# Engineering an antibody Fv against a PPOX class F420-dependent enzyme

The starting design was an antibody Fv modelled against a PPOX class F420-dependent enzyme from Dactylosporangium.

Starting design: VH: QVQLQQPGSELVRPGASVKLSCKASGYTSTDYSTHWVKQRPGQGLEWIGNIRPDTGSKNYNEKFKRKATLTVDTSSNTAYMELSSLTSEDSAVYFCTVRGLQYWGQGTSVTVSS VL: DVVMTQTPLSLPVSLGDQASISCRSSQSLLLFEGINFLHWYLQKPGQSPKLLIYKASDRESGVPDRFSGSGSGTDFTLKISRVEAEDLGVYFCSQSNFKSATFGGGTKLEIK

Target: MSTLPPDLRTLIESGPLVHLSTINPDGSPQVTVIWVGLDGDDLVSGHMSRYRKLRNIERDPRVALSFTAPRTPDVFLNHYAVLQAHATIEPSEAGAWDLLDRLTKVYMSPDAGFPAPKGPGYIVRYRIGRVTGVGPWTTPPA

Predicted structure:
Amino acid sequence: MSTLPPDLRTLIESGPLVHLSTINPDGSPQVTVIWVGLDGDDLVSGHMSRYRKLRNIERDPRVALSFTAPRTPDVFLNHYAVLQAHATIEPSEAGAWDLLDRLTKVYMSPDAGFPAPKGPGYIVRYRIGRVTGVGPWTTPPA
Amino acid sequence: QVQLQQPGSELVRPGASVKLSCKASGYTSTDYSTHWVKQRPGQGLEWIGNIRPDTGSKNYNEKFKRKATLTVDTSSNTAYMELSSLTSEDSAVYFCTVRGLQYWGQGTSVTVSS
Amino acid sequence: DVVMTQTPLSLPVSLGDQASISCRSSQSLLLFEGINFLHWYLQKPGQSPKLLIYKASDRESGVPDRFSGSGSGTDFTLKISRVEAEDLGVYFCSQSNFKSATFGGGTKLEIK
């Protein structure tokens, strides 16, 4: 498990919408849009209910995460990242809400807050393996 | 467990200002946005604004933008709302509430009287 | 601005009756991950509001199961299956978004 490239860390911290792919019971993909934060070199997301994506992860922890960078002048193509990861689920009495409230400042604005009463939820942790896509975070093939 | 302490009542003169307090106690955290809500007799609940203690950022209902000033003292776990240029229309109960409007103070009854 | 409309304004009941209160918002409250940011409160005379239901249908800790919430998007309902004396008071729905909140006008639940 490698340290996240600095440019990828910067992108993740900027609050890109993340497309999370999980595996349904029949092997078909499920894609949902999530918010993510960082805990060391792991990505984390917070959830207030036990959605299908969480049930999918409990059965099969293999996931993919995809997100784009904002358009940058002088680049030919928008940069984007695709992450292969293994996900784990941590039930939480308040940690998922706390994460969502912190991420609200990132994804919305510094004056925003998560608009639900505080309650139990789940933190999903993503241990990143392979990183692909287009951008400075792309590792050349060995 | 979070508890919010507010003074029971305030009697003030027209044209003056009043500073209302909301002290958190119990399980202590200054992470919670504090919201303020007005209730006049015979009227419903009106949201005034909120303040985030971690960033100092504020949001105001446009109706109250020139009436209310929200501050927080993180060292004492106390949020404040100052109401200025008081009139009879400001006579009401004022609540503070935190954690996404989950926990409420008992309210301060403000009476504006000559 | 999100407008919250409650009906009825007054709901006279007998103890043991079922009660139903409606809340309608001017905009969808389904704002994040399928969550309806619609909450219900009871305010008894001389008291502050008390949270009953959050996220449209989740009961707050200590709230009896005779209270239930339902609905999604713009139309929401609070039901009380068997009204008890301690249920009397004014019920408010609220919406919250990431920066602000709005309350319905209230419904007074009172004995006939």
């Amino acid at each position: 498990m490698s340290t996240l490239p600095p440019d990828l860390r910067t992108l993740i911290e900027s609050g890109p919408l993340v497309h999370l792919s999980t595996i349904n019971p029949d092997g078909s993909p499920q894609v949902t849009v999530i918010w993510v934060g960082l805990d060391g070199d792991d990505l984390v997301s917070g959830h207030m209910s036990r959605y299908r994506k969480l049930r999918n992860i409990e059965r099969d922890p293999r996931v993919a995460l995809s997100f784009t960078a904002p358009r940058t002048p002088d680049v030919f193509l928008n940069h984007y990242a695709v992450l292969q990861a293994h996900a784990t689920i941590e039930p939480s009495e308040a940690g998922a809400w706390d994460l969502l409230d912190r991420l609200t400042k990132v994804y919305m604005s510094p004056d925003a807050g998560f608009p639900a009463p505080k309650g139990p939820g789940y933190i999903v942790r993503y241990r990143i393996g392979r990183v692909t896509g287009v951008g400075p975070w792309t590792t050349p093939p060995a | 467990q979070v508890q919010l302490q507010q003074p029971g009542s305030e009697l003030v003169r027209p044209g003056a200002s009043v500073k209302l307090s909301c002290k958190a106690s119990g399980y202590t955290s200054t992470d919670y946005s504090t919201h303020w809500v007005k209730q006049r007799p015979g009227q419903g609940l009106e949201w005034i604004g909120n303040i985030r203690p971690d960033t100092g950022s504020k949001n105001y209902n446009e109706k109250f933008k020139r009436k209310a000033t929200l501050t927080v003292d993180t060292s004492s776990n106390t949020a404040y709302m100052e109401l200025s240029s008081l009139t009879s229309e400001d006579s009401a109960v004022y609540f503070c509430t935190v954690r996404g409007l989950q926990y409420w103070g008992q309210g301060t009854s403000v009476t504006v009287s000559s | 601005d999100v407008v919250m409309t409650q009906t009825p304004l007054s709901l006279p009941v007998s103890l043991g009756d079922q009660a139903s209160i409606s809340c309608r918002s001017s905009q969808s409250l389904l704002l994040f991950e399928g969550i309806n940011f619609l909450h219900w409160y009871l305010q008894k005379p001389g008291q502050s509001p008390k949270l009953l239901i959050y996220k449209a249908s989740d009961r707050e800790s200590g709230v009896p199961d005779r209270f239930s919430g339902s609905g999604s998007g713009t139309d929401f309902t609070l039901k009380i299956s068997r009204v008890e004396a301690e249920d009397l008071g004014v019920y408010f729905c609220s919406q919250s978004n990431f920066k602000s909140a709005t309350f319905g006008g209230g419904t007074k639940l009172e004995i006939k």

All structures and effects on binding described here were computational predictions, and none was measured. Numbering runs sequentially along each chain, without an antibody scheme. Binder residues carry the label VH or VL, and unlabelled residues belong to the target.

The Fv sat across the target loop running from S109 to K118. VL F37, H39 and F98 gathered around its hydrophobic stretch, F114 to P117, while VL F32 rested on W35 and VL E33 paired with K53. VH R52 and D54 formed salt bridges with the helical residues D101 and K105, respectively, and VH Y32 and R99 met K118.

## Variant 1

Changing Y to D at position 32 of VH and F to H at position 32 of VL was predicted to be damaging. The tyrosine had hydrogen-bonded to K118, and the phenylalanine had lain against W35, L100 and F114. Polar histidine may have suited that patch poorly, but no reliable pose emerged to show it. The starting design remained the incumbent, the best design so far.

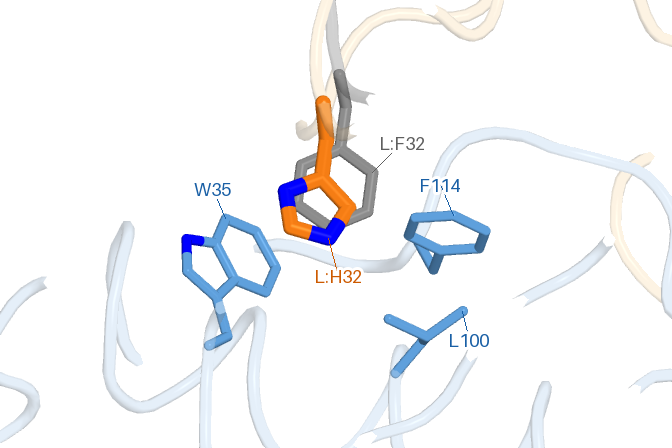
F to H at VL position 32, with the old side chain gray, the new one orange, and target W35, L100 and F114 blue. Dashes in these pictures mark polar contacts in a single prediction; the text goes by what most predictions agree on, which may be fewer bonds.

## Variant 2

With Y to F at VH position 32 and H to Y at VL position 39, the modelled interface deteriorated sharply. The Fv could not be placed with confidence. VH Y32 had hydrogen-bonded to K118 and VL H39 to the P115 backbone, so removing a hydroxyl from one and enlarging the other may have upset either bond.

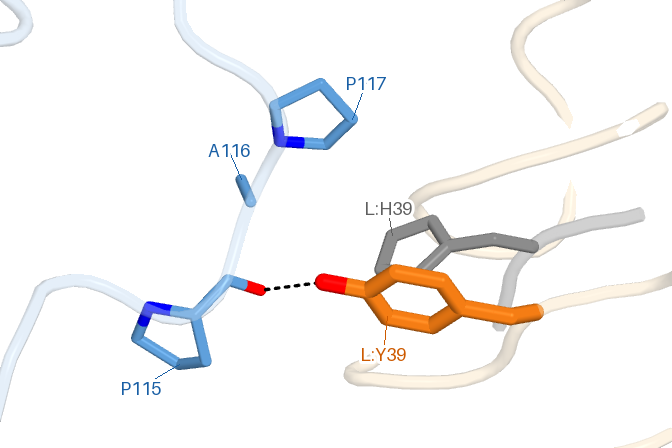
H to Y at VL position 39, beside target P115, A116 and P117.

## Variant 3

R to A at VH position 52, together with Y to N at VL position 54, was predicted to be damaging. Alanine could not replace the arginine's salt bridge to D101 or its hydrogen bond to the A112 backbone, and its CDR-H2 neighbours lost contacts with K105, P110 and D111. The new asparagine in the VL framework still touched P117, which suggested that the trouble lay mainly in VH.

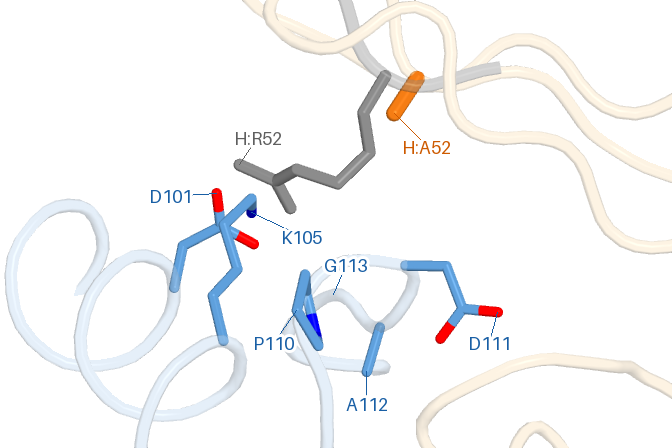
R to A at VH position 52, near target D101, K105, D111 and A112.

## Variant 4

After S to L at VH position 57 and S to Q at VL position 96, the modelled interface improved greatly. In CDR-H2, leucine reached P110 as well as D111, plausibly a good nonpolar match for the proline ring. In CDR-L3, glutamine stayed against P115 but gave up serine's hydrogen bond to its backbone. Elsewhere, VH R99 gained a backbone hydrogen bond with K118. Neither substitution could be credited alone, and both entered the new incumbent.

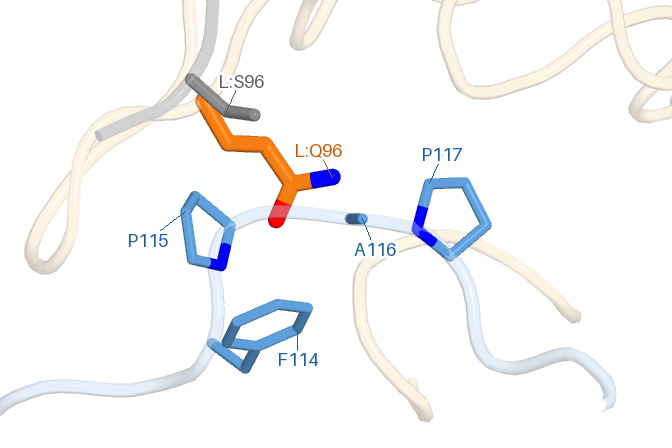
S to Q at VL position 96, alongside target F114 to P117.

## Variant 5

Two VL substitutions, L to A at position 29 and N to F at position 97, were predicted to be advantageous. Position 29, in CDR-L1, had no persistent target contact before or after, and position 97, in CDR-L3, only grazed G113 and P115 in either form. The contacts did not explain the gain. Both were carried forward.

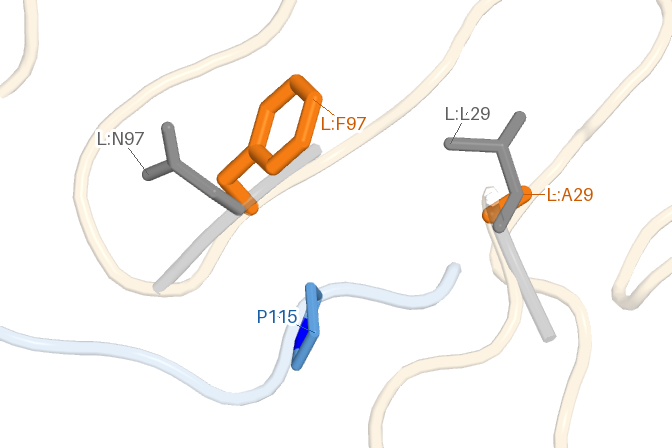
N to F at VL position 97 and L to A at VL position 29, with target P115.

## Variant 6

Q to N at VH position 102 and E to I at VL position 33 made the modelled interface deteriorate severely. The shorter amide kept its hydrogen bond to the K118 backbone but no longer packed against that residue. Isoleucine abolished the salt bridge to K53 and merely brushed V33 and F114, while neighbouring VL F32 lost contact with L100 and F114. The charge pair may have helped hold CDR-L1 in place.

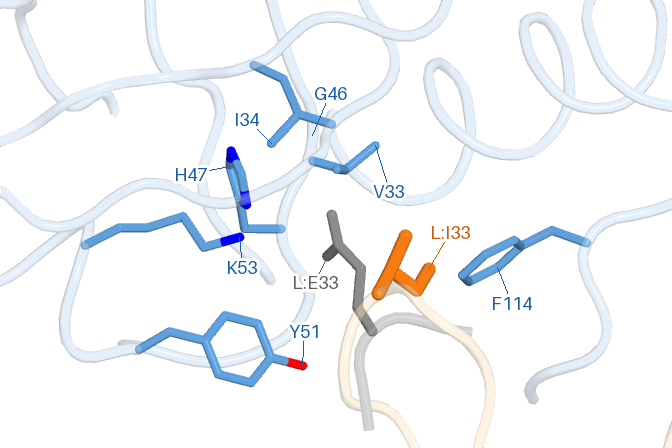
E to I at VL position 33, among target V33, H47, Y51, K53 and F114.

## Variant 7

This variant combined R to M at position 52 and L to N at position 57 in VH with H to F at position 39 and Y to N at position 54 in VL. It was predicted to be highly damaging and gave no dependable pose. Methionine could not reproduce the salt bridge to D101, nor phenylalanine a side-chain hydrogen bond to P115, but the blame could not be apportioned.

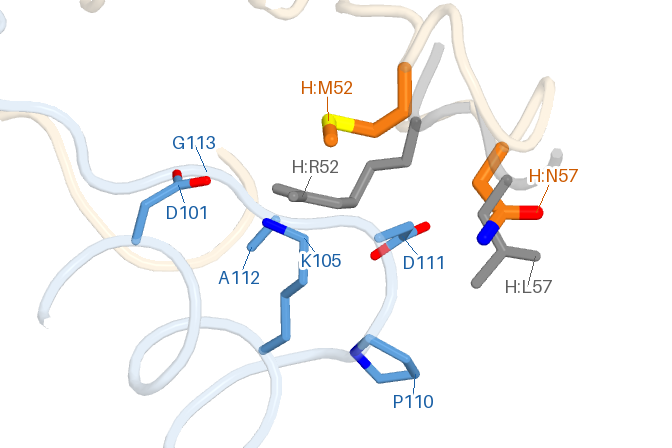
R to M at VH position 52 and L to N at VH position 57, near target D101, K105, P110 and D111.

## Variant 8

In VH, R to Q at position 99 and G to S at position 100 accompanied two VL reversions, Q to S at position 96 and F to N at position 97. The modelled interface deteriorated. VH S100 added hydrogen bonds to the F114 and A116 backbones, yet VH position 99 lost its backbone bond with K118, and VL S96 did not recover its original bond to P115. New hydrogen bonds thus did not guarantee a better prediction.

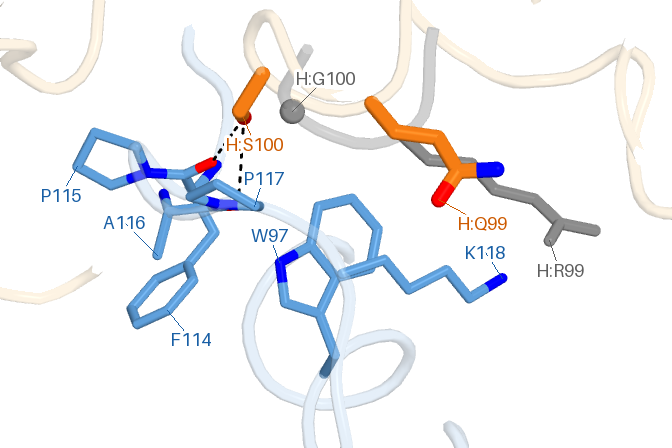
G to S at VH position 100 and R to Q at VH position 99, with target W97 and F114 to K118.

## Variant 9

Y to W at VH position 32 was tried with three VL substitutions: F to V at position 37, Y to I at position 54 and Q to W at position 96. The set was predicted to be damaging. VH W32 lost the contact with W97 and the hydrogen bonds to D98 and K118 that tyrosine made in the incumbent. VL V37 touched only P115, where phenylalanine had spanned F114 to A116. VL W96 spread over P115 to P117, apparently without making up the difference.

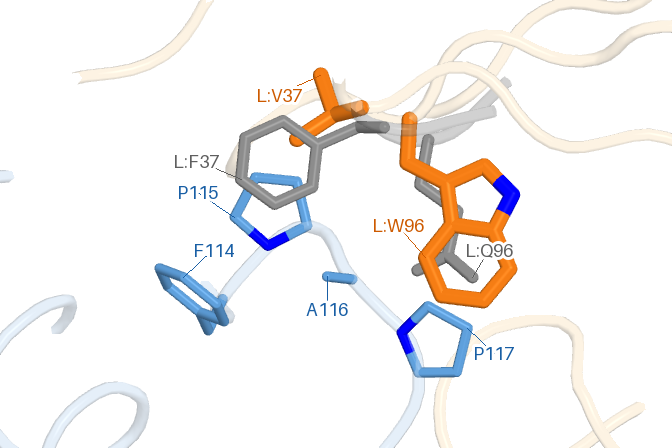
Q to W at VL position 96 and F to V at VL position 37, beside target F114 to P117.

## Variant 10

D to N at VH position 54 and F to M at VL position 32 were predicted to be tolerated, with little net change. The salt bridge to K105 disappeared, and methionine kept the contact with W35 but not those with L100 or F114. The lost interactions therefore seemed dispensable in this setting. The incumbent was retained.

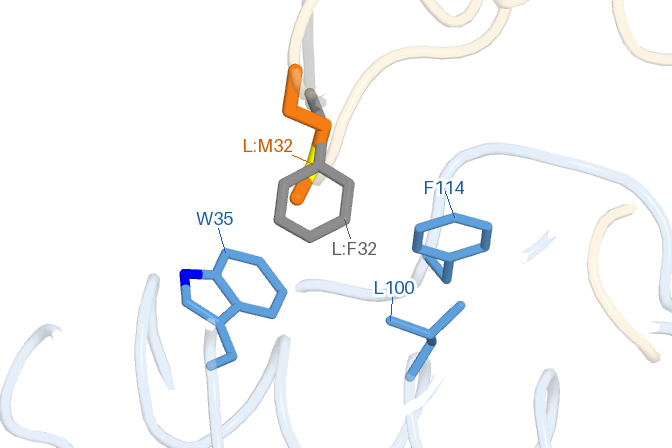
F to M at VL position 32, with target W35, L100 and F114.

## Variant 11

Within CDR-L1, F to I at VL position 32 and F to Y at VL position 37 caused the modelled interface to deteriorate. Isoleucine touched only W35, as the tolerated methionine had, and tyrosine kept the contacts with F114 to A116. Isoleucine's branched shape or tyrosine's added hydroxyl might have fitted poorly, but the contacts gave no clear explanation.

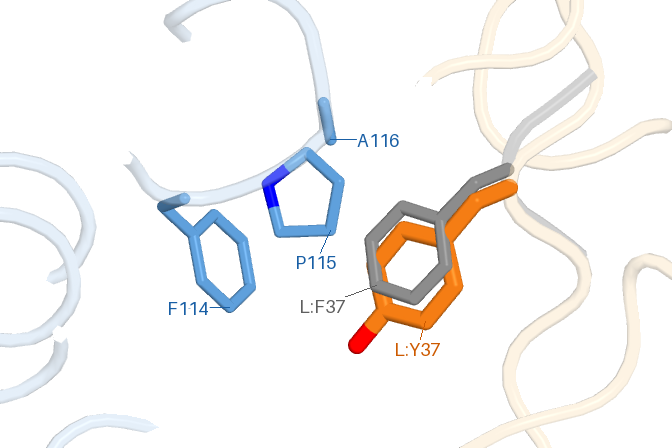
F to Y at VL position 37, next to target F114, P115 and A116.

## Variant 12

Pairing Y to W at VH position 32 with Q to V at VL position 96 was predicted to be damaging. Valine still met P115, and tryptophan lay against W97 without the hydrogen bonds to D98 and K118. As in variant 9, VH R99 lost its backbone bond with K118, hinting that the bulky indole disturbed CDR-H3, although both variants also replaced VL Q96.

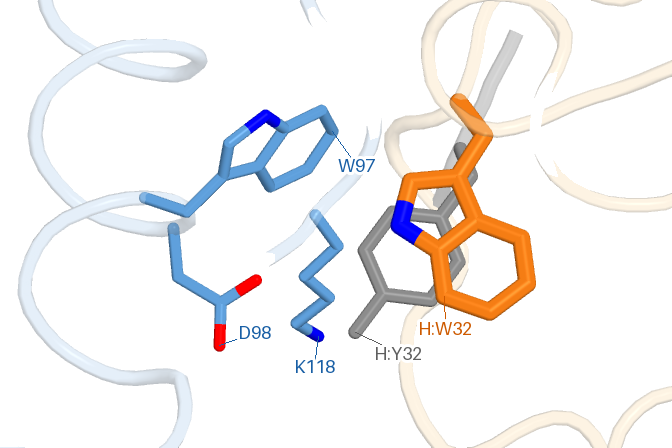
Y to W at VH position 32, near target W97, D98 and K118.

## Variant 13

Three VH substitutions, Y to E at position 32, T to E at position 55 and R to Q at position 99, joined Y to Q at VL position 54. The modelled interface improved, and this variant became the incumbent.

VH Q99 kept the backbone bond with K118 while removing a positive charge beside that lysine, which probably eased repulsion. The same substitution had appeared in variant 8, where the bond was lost, so any benefit may have depended on its neighbours. VL Q54 added a hydrogen bond to the P117 backbone. VH E55 made no lasting contact, and VH E32 touched W97 but sat near the like-charged D98 and D101, so not every substitution necessarily helped.

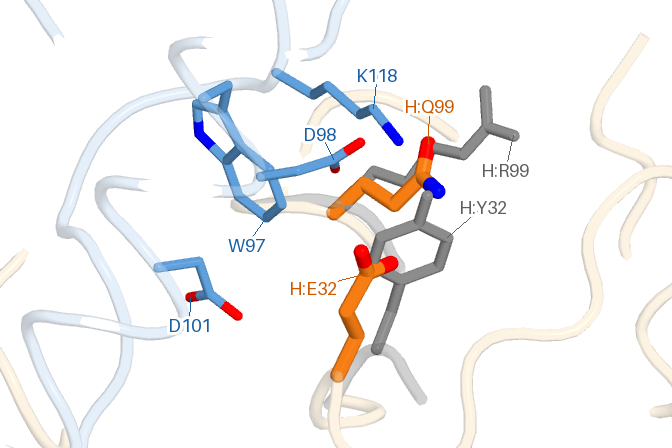
Y to E at VH position 32 and R to Q at VH position 99, with target W97, D98, D101 and K118.

## Variant 14

E to F at VH position 32 and F to N at VL position 97 were predicted to be tolerated, leaving the incumbent in place. Phenylalanine removed a negative charge near D98 and D101 but lost the contact with W97, while VH R52 regained its salt bridge to D101 and VH D31 formed one with K105. These effects may have cancelled. VL position 97 again only skimmed G113 and P115.

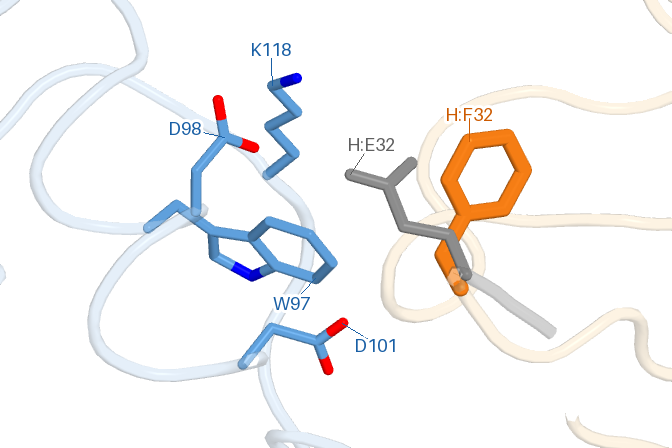
E to F at VH position 32, beside target W97, D98, D101 and K118.

## Variant 15

L to V at VH position 57 was combined with I to K at position 35, F to H at position 37 and F to L at position 98 in VL. The modelled interface deteriorated drastically, and no trustworthy pose remained. VL F98 had nestled among W35, T104, M108 and P115, VL F37 had covered F114 to A116, VL I35 had met Y51, and VH L57 had reached P110. Making all four smaller or more polar probably removed too much hydrophobic packing.

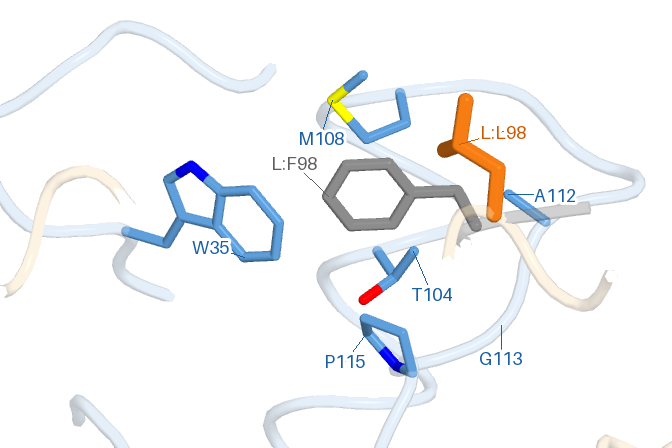
F to L at VL position 98, laid onto the earlier design's pose, with target W35, T104, M108 and P115.

## The final design and what the target favors

Variant 13 was the best design overall, with a confidently modelled interface that was greatly improved over the start. It carried VH E32, E55, L57 and Q99, and VL A29, Q54, Q96 and F97.

Final design: VH: QVQLQQPGSELVRPGASVKLSCKASGYTSTDESTHWVKQRPGQGLEWIGNIRPDEGLKNYNEKFKRKATLTVDTSSNTAYMELSSLTSEDSAVYFCTVQGLQYWGQGTSVTVSS VL: DVVMTQTPLSLPVSLGDQASISCRSSQSALLFEGINFLHWYLQKPGQSPKLLIQKASDRESGVPDRFSGSGSGTDFTLKISRVEAEDLGVYFCSQQFFKSATFGGGTKLEIK

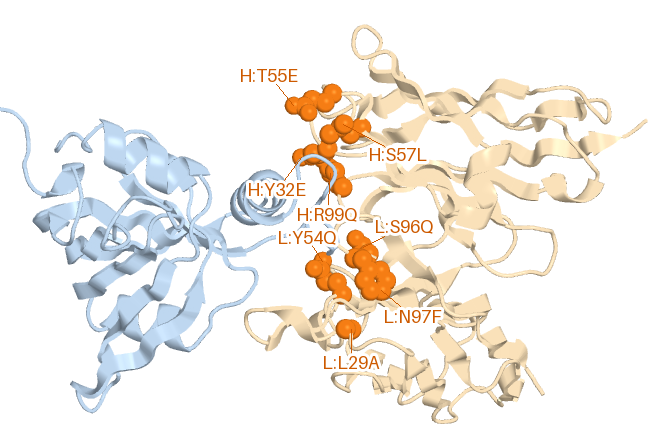
The whole final complex, with the target pale blue, the binder pale orange and side chains that differ from the start as orange spheres.

The predictions favored a binder that covered the P110 to K118 loop with nonpolar side chains and hydrogen-bonded to its backbone. Phenylalanines at VL positions 37 and 98 flanked P115, leucine at VH position 57 reached P110, and phenylalanine or methionine at VL position 32 met W35. Polar VL H39 and Q54 and VH N59, Q99 and Q102 bonded to the loop backbone. The favored designs also kept an acid at VL position 33 facing K53, arginine at VH position 52 and glutamine at VL position 96. VH positions 32 and 54 and VL position 97 allowed some variety.

The predictions disfavored variants that stripped the charge from VH R52 or VL E33, placed a larger ring at VL position 39 or tryptophan at VH position 32, or made the phenylalanines around P115 smaller or more polar. Because every variant changed several residues, each of these preferences remained an inference from combinations.